The target is a HEPN domain-containing protein.

Target sequence: MKGEAIASLVKTGELRLKQLDKERVKSAIAFAETNARVAKTFPLNEESATIIFSAVYESVRQLGMAKWWLLGYDPSNHGITLDLLKEMDIKDKVKLNYLDRFKSIRHDAHYRVVMASLSQAKEIIDFWETSGKQILEILKLAVK

Starting nanobody, numbered sequentially rather than by an antibody scheme: EVQLVESGGGLVQAGGSLRLSCVASGIDFDYSAFAWYRQPPGNERDWVATINVVGTLYADSVKGRFTVSRDNAKNTLYLQMNSLEPEDTATYYCWDLMKFIWGQGTLVTVSS

The two are predicted to dock like this:
């Protein structure tokens, strides 16, 4: 997310100052890790794919919120929750381009009652195992 | 390349004051969010203060004694530390929270 986008969000009241609650940030990070780990213990098939996708997506969303809170912001627009993750300096960071795809899949599952496919669940699990874990470790260091 | 360089640390007696500086290069300084962290000897790193586009935030342990500020024309972050206590002894780091990059740190020692 670019600096002009931050300034615009502040001007419209979509970003507000938020005191750092270190324990809440730690809890969000711990939830994200645990939730993704538990989701992967279930058999993955067409019947379970939507629930597994949604659980891993929620883990990614919690990391997005944690980063906003670490910067001292409280975003009122849920559409930007993942936006700070997109530019993180991780190995193979081109995979961060998938975040908008995952957001669209979750949106369709919630509002259009379109189940996530087995392939889509595999995609977000692969994302978590590669990029998500790197983001998790960086955020753990920042909140420590 | 982004670089953050802290300076201004040193030895000071309890009750004294110090001003730390952090010069940043290679970043979008005006719109970034920055934090001061400190690591006491043999202990884990603690958050001290944050400055972002909206305002400033402080840990309870330093509120009223420390002030973070920025000079966008100089790409420089400051931490004014007043009424220093021995518990403030630490290496102080400035962090760019957008990029998660930090400097080498500057040592502050507060003697009784």
């Amino acid at each position: 997310m670019k600096g002009e986008a931050i300034a615009s969000l502040v001007k419209t009241g979509e970003l507000r100052l938020k005191q750092l609650d270190k324990e809440r940030v730690k809890s969000a990070i711990a939830f994200a890790e645990t939730n993704a780990r538990v989701a992967k213990t279930f058999p993955l098939n067409e019947e379970s794919a939507t629930i597994i996708f949604s659980a891993v997506y929620e883990s990614v969303r919690q990391l997005g919120m944690a980063k906003w809170w670490l910067l001292g912001y409280d975003p009122s627009n849920h559409g930007i929750t993942l936006d700070l993750l997109k530019e993180m300096d991780i190995k193979d960071k081109v995979k961060l381009n998938y975040l908008d795809r995952f957001k669209s899949i979750r949106h369709d599952a919630h509002y259009r009652v379109v189940m996530a496919s087995l392939s889509q669940a595999k995609e977000i699990i692969d994302f978590w195992e590669t990029s998500g874990k790197q983001i998790l470790e960086i955020l753990k260091l920042a909140v420590k | 390349e982004v670089q953050l360089v802290e300076s201004g640390g040193g030895l000071v007696q309890a009750g004294g004051s110090l001003r730390l500086s952090c010069v940043a290069s290679g970043i979008d300084f005006d719109y970034s969010a920055f934090a001061w962290y400190r690591q006491p000897p043999g202990n884990e790193r603690d958050w001290v203060a944050t400055i972002n586009v909206v305002g400033t935030l402080y840990a309870d342990s330093v509120k009223g004694r420390f002030t973070v500020s920025r000079d966008n024309a100089k790409n420089t972050l400051y931490l004014q530390m007043n009424s220093l206590e021995p518990e403030d002894t630490a290496t102080y780091y400035c962090w760019d929270l957008m990029k998660f990059i930090w400097g080498q740190g500057t040592l502050v020692t507060v003697s009784s």

All structures and binding outcomes here are computational predictions, not measurements.

The first mutant, Asn52Tyr in the binder's CDR2, is predicted to bind far worse than the starting design. Asn52 hydrogen-bonds to the backbone of target Leu71 and Gly72 and lies against Tyr73. With tyrosine, the model finds no reliable placement for the binder. A small amide this close to the target's main chain probably occupies a space that cannot take a ring.

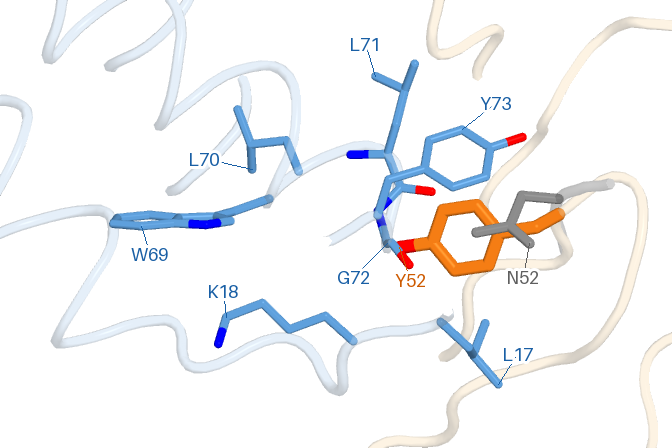
Asn52Tyr laid onto the earlier pose near target Leu71, Gly72 and Tyr73, with the old side chain gray, the new one orange and target residues blue. The close-ups each come from a single predicted structure, whose polar contacts are dashed; the text goes by what most predictions agree on, which may be fewer bonds.

Tyr31Asp, in CDR1, also sends computed binding sharply down. The tyrosine covers Gly3 and Ala7 on the target's N-terminal helix, whereas the aspartate mutant has no dependable pose. A carboxylate is plausibly a poor partner for this nonpolar patch, especially with target Glu4 next door.

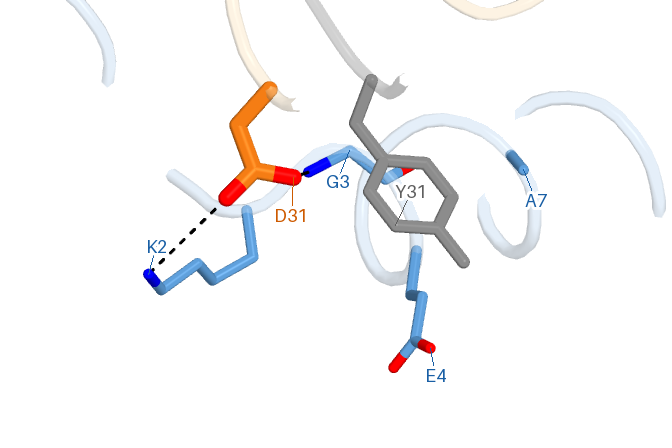
Tyr31Asp beside target Gly3, Glu4 and Ala7.

Val53Gln with Gly55Tyr, both in CDR2, is predicted to be deleterious. Gln53 hydrogen-bonds to target Tyr73 but gives up the valine's contacts with Ile6 and Val10. Gly55 only grazes target Leu17, while Tyr55 reaches Gln19 and Leu20 and bonds to the Leu20 backbone. The binder shifts, and Asn52 loses its bonds to Leu71 and Gly72. The new contacts apparently do not repay those losses, though neither mutation can be blamed individually.

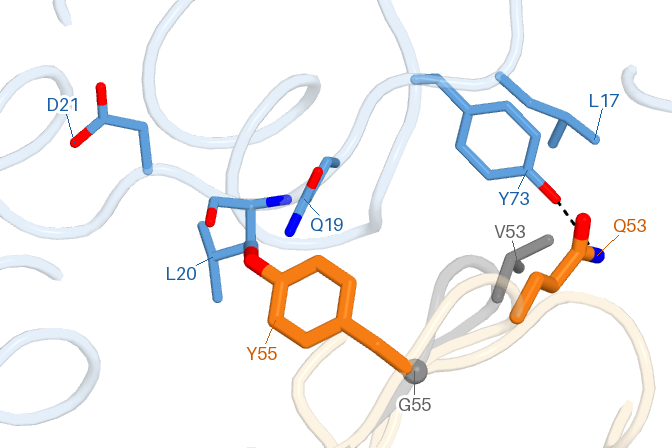
Val53Gln and Gly55Tyr near target Gln19, Leu20 and Tyr73, with the old binder laid onto the new pose.

Pairing Tyr31Val with Phe100Val is expected to hurt badly. Val31 trades target Ala7 for Ile6 and a backbone hydrogen bond to Tyr73. In CDR3, Phe100 spans a hydrophobic patch of target Met88, Ile138, Leu139 and Ala142, of which valine reaches only Met88 and Ile138. Some CDR2 contacts go too. Underfilling that patch is a reasonable explanation, but the two mutations are not separated.

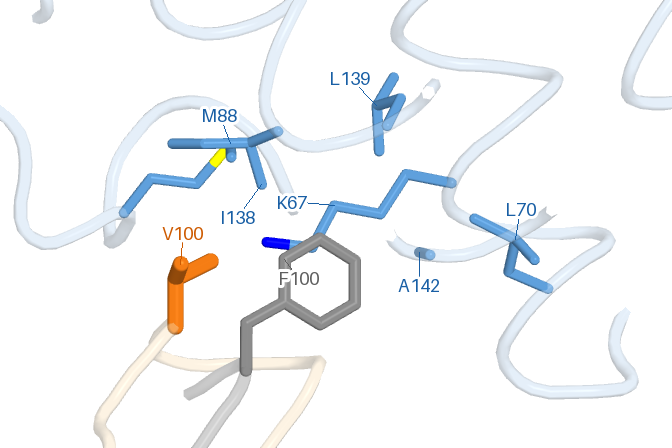
Phe100Val among target Met88, Ile138, Leu139 and Ala142.

Asn52Asp is predicted to bind far worse, and no credible pose emerges. Aspartate is almost the same size as asparagine, so bulk cannot be the problem this time. It lacks the amide's hydrogen-bond donor, however, and would likely face the backbone carbonyls of target Leu71 and Gly72 with a negative charge.

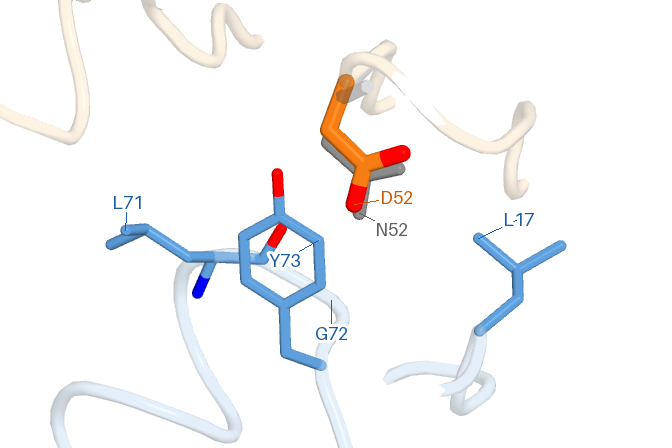
Asn52Asp laid onto the earlier pose beside target Leu71, Gly72 and Tyr73.

With Tyr31Phe and Met98Arg together, computed binding goes up, and this mutant becomes the running best. Phe31 keeps target Gly3 and Ala7 and adds Ile6. In CDR3, Arg98 retains the methionine's backbone bond to target Lys67 and its contact with Leu71, while forming a salt bridge with Glu87 and a hydrogen bond to the Met1 backbone. The pose shifts as well: binder Asp28 bonds to the Gly3 backbone, and framework Tyr37 moves its hydrogen bond from Ala142 to Leu141. Both new side chains suit their surroundings, and either could account for the gain.

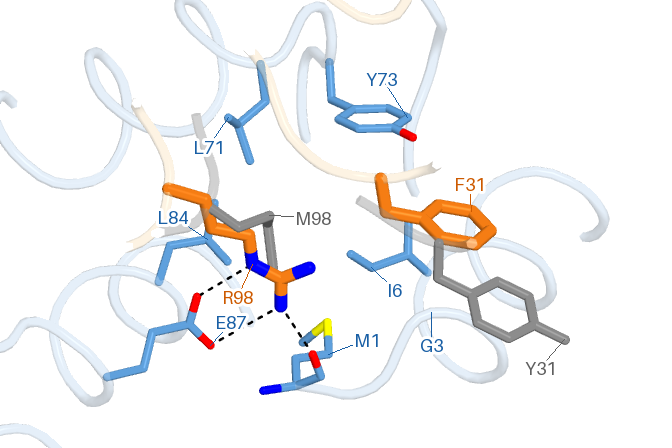
Met98Arg and Tyr31Phe with target Met1, Gly3, Ile6, Leu71 and Glu87.

Ser32Glu, in CDR1, is predicted to bind worse than the new running best. The serine just brushes target Leu71, and the glutamate finds no lasting partner. The binder moves, losing the Asp28 and Tyr37 hydrogen bonds it has just gained and the contact between Phe31 and target Ile6. An unpaired charge beside a leucine may be what unsettles it.

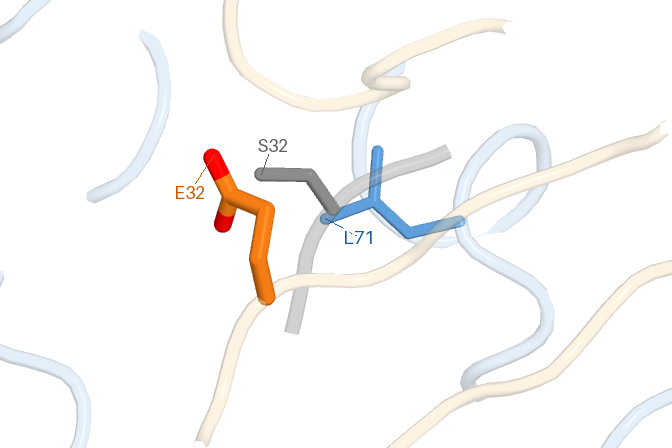
Ser32Glu next to target Leu71.

One position along, Ala33Tyr is predicted to be strongly deleterious. The alanine's methyl group rests directly against target Leu71, and with tyrosine the binder cannot be placed with any certainty. The likely reason is that there is no room for a ring between the two proteins here.

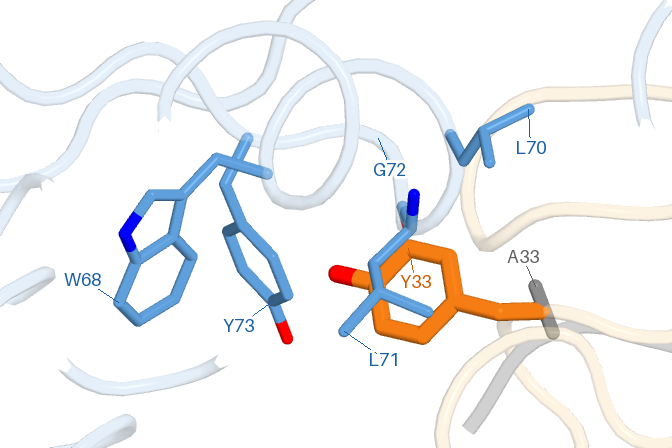
Ala33Tyr laid onto the earlier pose near target Leu70, Leu71 and Gly72.

Phe31Asp combined with Val54Gln lowers computed binding steeply. Asp31 keeps only target Ile6, releasing Gly3 and Ala7. In CDR2, Gln54 touches the same residues as the valine does in the current pose, target Leu17, Lys18, Gln19 and Gly72, but neighboring Val53 loses a main-chain hydrogen bond with Leu71. Aspartate at 31 is the stronger suspect, given its earlier result, although the glutamine may contribute.

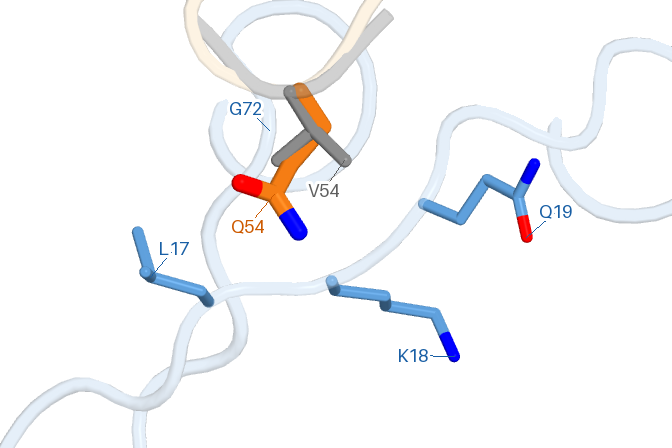
Val54Gln beside target Leu17, Lys18, Gln19 and Gly72.

Val54Thr is predicted to bind better and is carried forward, joining Phe31 and Arg98. Threonine preserves the valine's branched shape and its contacts with target Leu17, Lys18 and Gly72, though not Gln19. Its hydroxyl adds a hydrogen bond to the Lys18 backbone. This probably helps because it satisfies a main-chain group without demanding extra space.

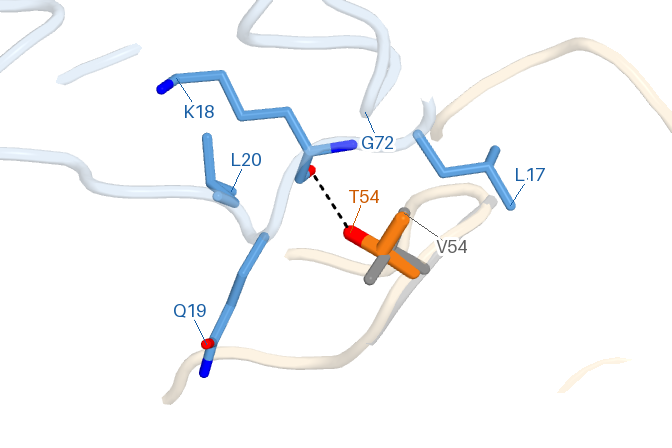
Val54Thr with target Leu17, Lys18 and Gly72.

Arg98Glu is expected to hurt severely. In the running best, the arginine pairs with target Glu87, lies against Leu84 and bonds to the Met1 backbone. The glutamate mutant yields no trustworthy pose, consistent with turning an attraction to Glu87 into a repulsion.

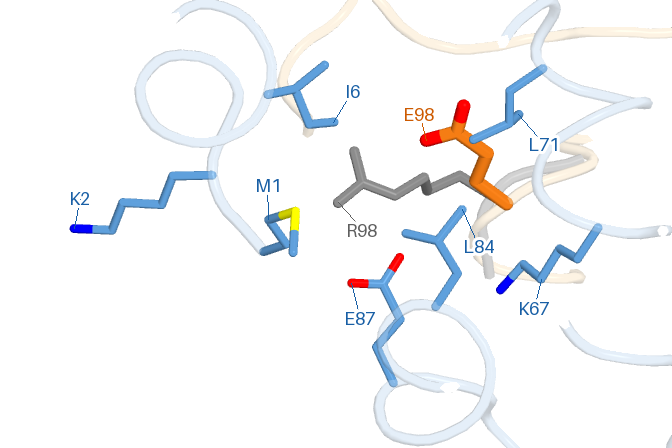
Arg98Glu laid onto the earlier pose near target Met1, Leu84 and Glu87.

Val53Leu is predicted to bind much worse, despite adding only one carbon. Val53 sits against target Gly72 and Tyr73 and makes a main-chain hydrogen bond with Leu71. Leucine keeps only Tyr73, and the adjacent Thr54 leaves Gly72, although it gains a bond to the Leu20 backbone. The longer side chain seems to prevent CDR2 from seating closely.

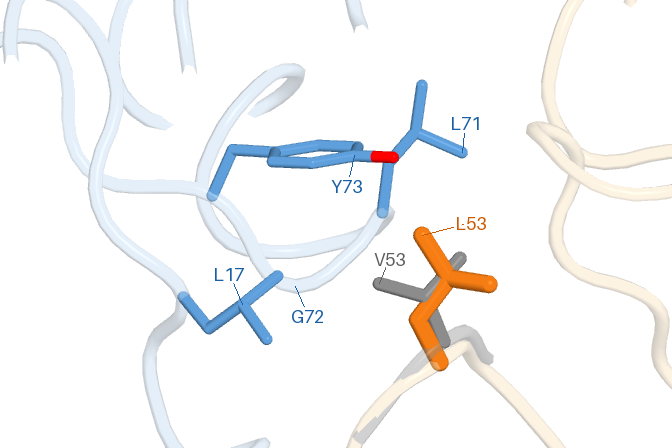
Val53Leu beside target Leu71, Gly72 and Tyr73.

Computed binding also goes down with Arg98Ile. Isoleucine holds the backbone bond to target Lys67 and touches Leu71, but loses Met1, Leu84 and Glu87, including the salt bridge. The penalty is milder than for glutamate, suggesting that falling short of these residues costs less than opposing the charge of Glu87.

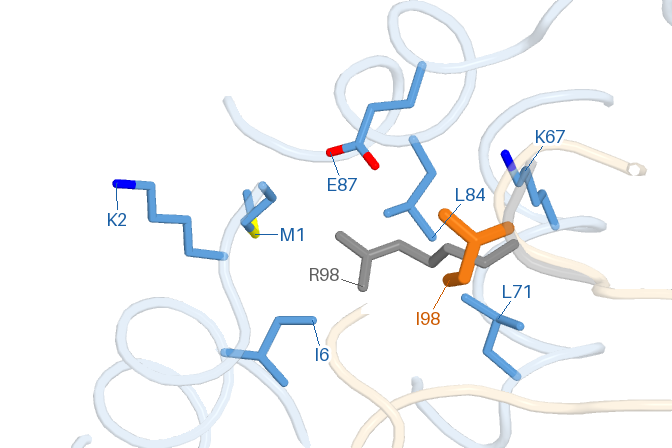
Arg98Ile among target Met1, Lys67, Leu71, Leu84 and Glu87.

The CDR2 pair Thr50Arg and Leu57His is predicted to be beneficial, and both mutations enter the running best. Thr50 hardly reaches target Leu20. Arg50 lies along it and hydrogen-bonds to the backbone of Ala142 and Lys144 at the target's C-terminus, despite the nearby positive charge of Lys22. His57 keeps the leucine's contact with Leu20. Elsewhere, binder Trp47 moves from Lys22 to Lys144, and Lys99 gains a main-chain bond with target Asp89. Arginine suits the free carbonyls at the end of a helix, which makes it the likelier contributor, but it is not tested alone.

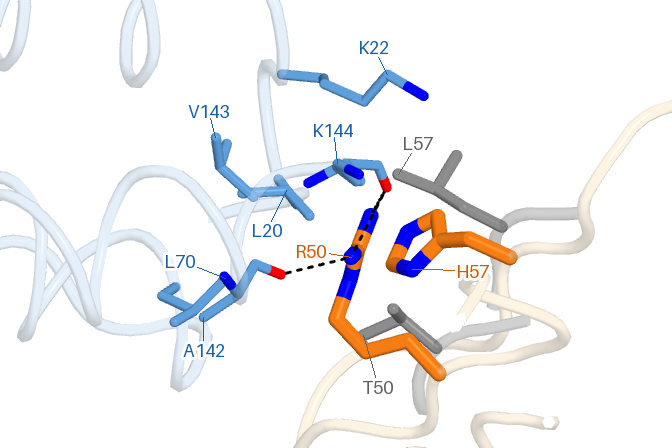
Thr50Arg and Leu57His near target Leu20, Lys22, Ala142 and Lys144.

Phe100Tyr is predicted to be neutral and is not kept. The ring still meets target Lys67, Met88 and Ile138 but no longer Leu139, and the neighboring Lys99 loses its contacts with Glu87 and Asp89. The site appears to tolerate the hydroxyl without offering it a partner.

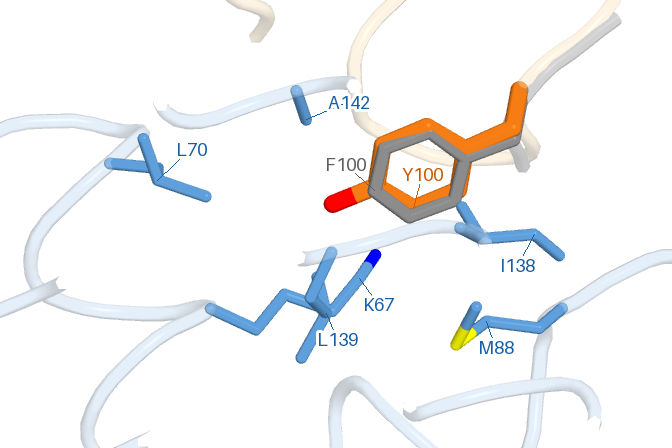
Phe100Tyr with target Lys67, Met88, Ile138 and Leu139.

Ser32Met with Arg98Phe leaves computed binding about where it is, so the running best stands. Met32 only skims target Ile6 and Leu71. Phe98 gives up the salt bridge and the Met1 hydrogen bond, but keeps the backbone bond to Lys67 and lies against Leu84 and Glu87, which isoleucine fails to reach. Binder Phe31 also gains a backbone bond to Tyr73. The salt bridge is thus dispensable in this combination, perhaps because the ring's packing replaces it, though Met32 could be compensating.

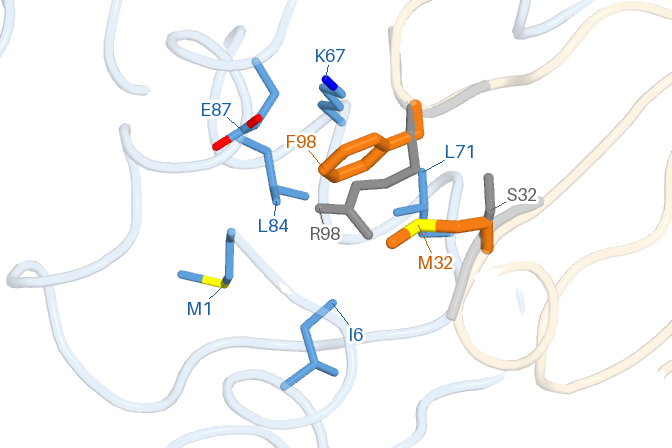
Arg98Phe and Ser32Met near target Ile6, Leu71, Leu84 and Glu87.

Phe31Ser is expected to make little difference, and phenylalanine stays. Serine retains target Ile6 while losing Gly3 and Ala7, and binder Arg98 adds some packing against Glu87. The contacts alone do not explain this tolerance, since Asp31 likewise touches only Ile6 in a mutant that fares far worse. At least in this background the ring is optional, which points to charge as the trouble with aspartate.

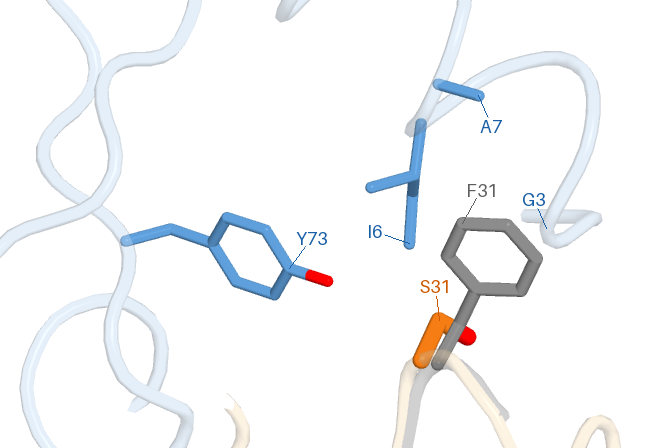
Phe31Ser beside target Gly3, Ile6 and Ala7.

Arg50Met with Val53Gln is predicted to bind far worse. Methionine still touches target Leu20 but cannot make the arginine's bonds to Ala142 and Lys144, and binder Trp47 loses Lys144 too. Gln53 keeps the main-chain bond with Leu71 and hydrogen-bonds to Tyr73, but leaves Gly72. Losing the hold on the C-terminus is a plausible cause, yet Gln53 also appears in an earlier unfavorable pair, so the blame cannot be divided.

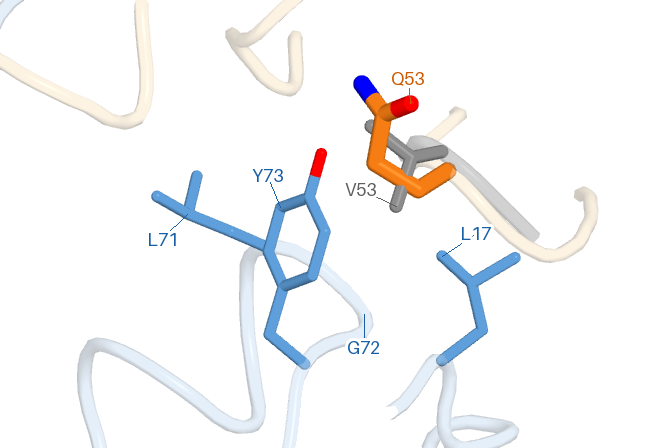
Val53Gln beside target Leu71, Gly72 and Tyr73.

The best design overall carries Tyr31Phe, Thr50Arg, Val54Thr, Leu57His and Met98Arg. It is predicted to bind far better than the starting nanobody, with a confidently modelled interface.

Final sequence: EVQLVESGGGLVQAGGSLRLSCVASGIDFDFSAFAWYRQPPGNERDWVARINVTGTHYADSVKGRFTVSRDNAKNTLYLQMNSLEPEDTATYYCWDLRKFIWGQGTLVTVSS

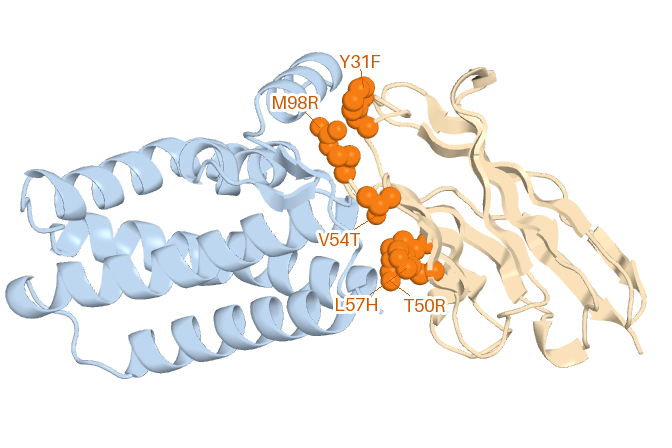
The final complex, with the target pale blue, the binder pale orange and side chains that differ from the start as orange spheres.

The predictions favor a binder that fits closely around target Leu70 to Tyr73, using compact side chains and hydrogen bonds to the main chain. Binder Ala33, Asn52 and Val53 do this work, with Asn52 bonding to the Leu70 backbone in the final pose. Every replacement tried at these positions lowers computed binding, alone or in a pair. Beside them, position 54 favors threonine, which adds a bond to the target's Lys18 backbone at no cost in bulk.

Larger side chains belong around that center. An aromatic ring at binder position 100, phenylalanine or tyrosine, suits the patch at target Met88 and Ile138, while binder Tyr37, Trp95 and Trp102 gather around Leu141. Arginine at 50, introduced together with His57, reaches the backbone of target Ala142 and Lys144. Position 98 favors a side chain that extends to target Glu87: arginine pairs with its charge, and phenylalanine serves about as well when accompanied by Met32. Position 31 is more permissive, accepting phenylalanine or serine in the final background.

The predictions argue against acidic residues at binder positions 31, 32, 52 and 98, against added bulk at 33, 52 and 53, and against isoleucine at 98. Above all, they favor new contacts that leave the close fit around target Leu71 intact.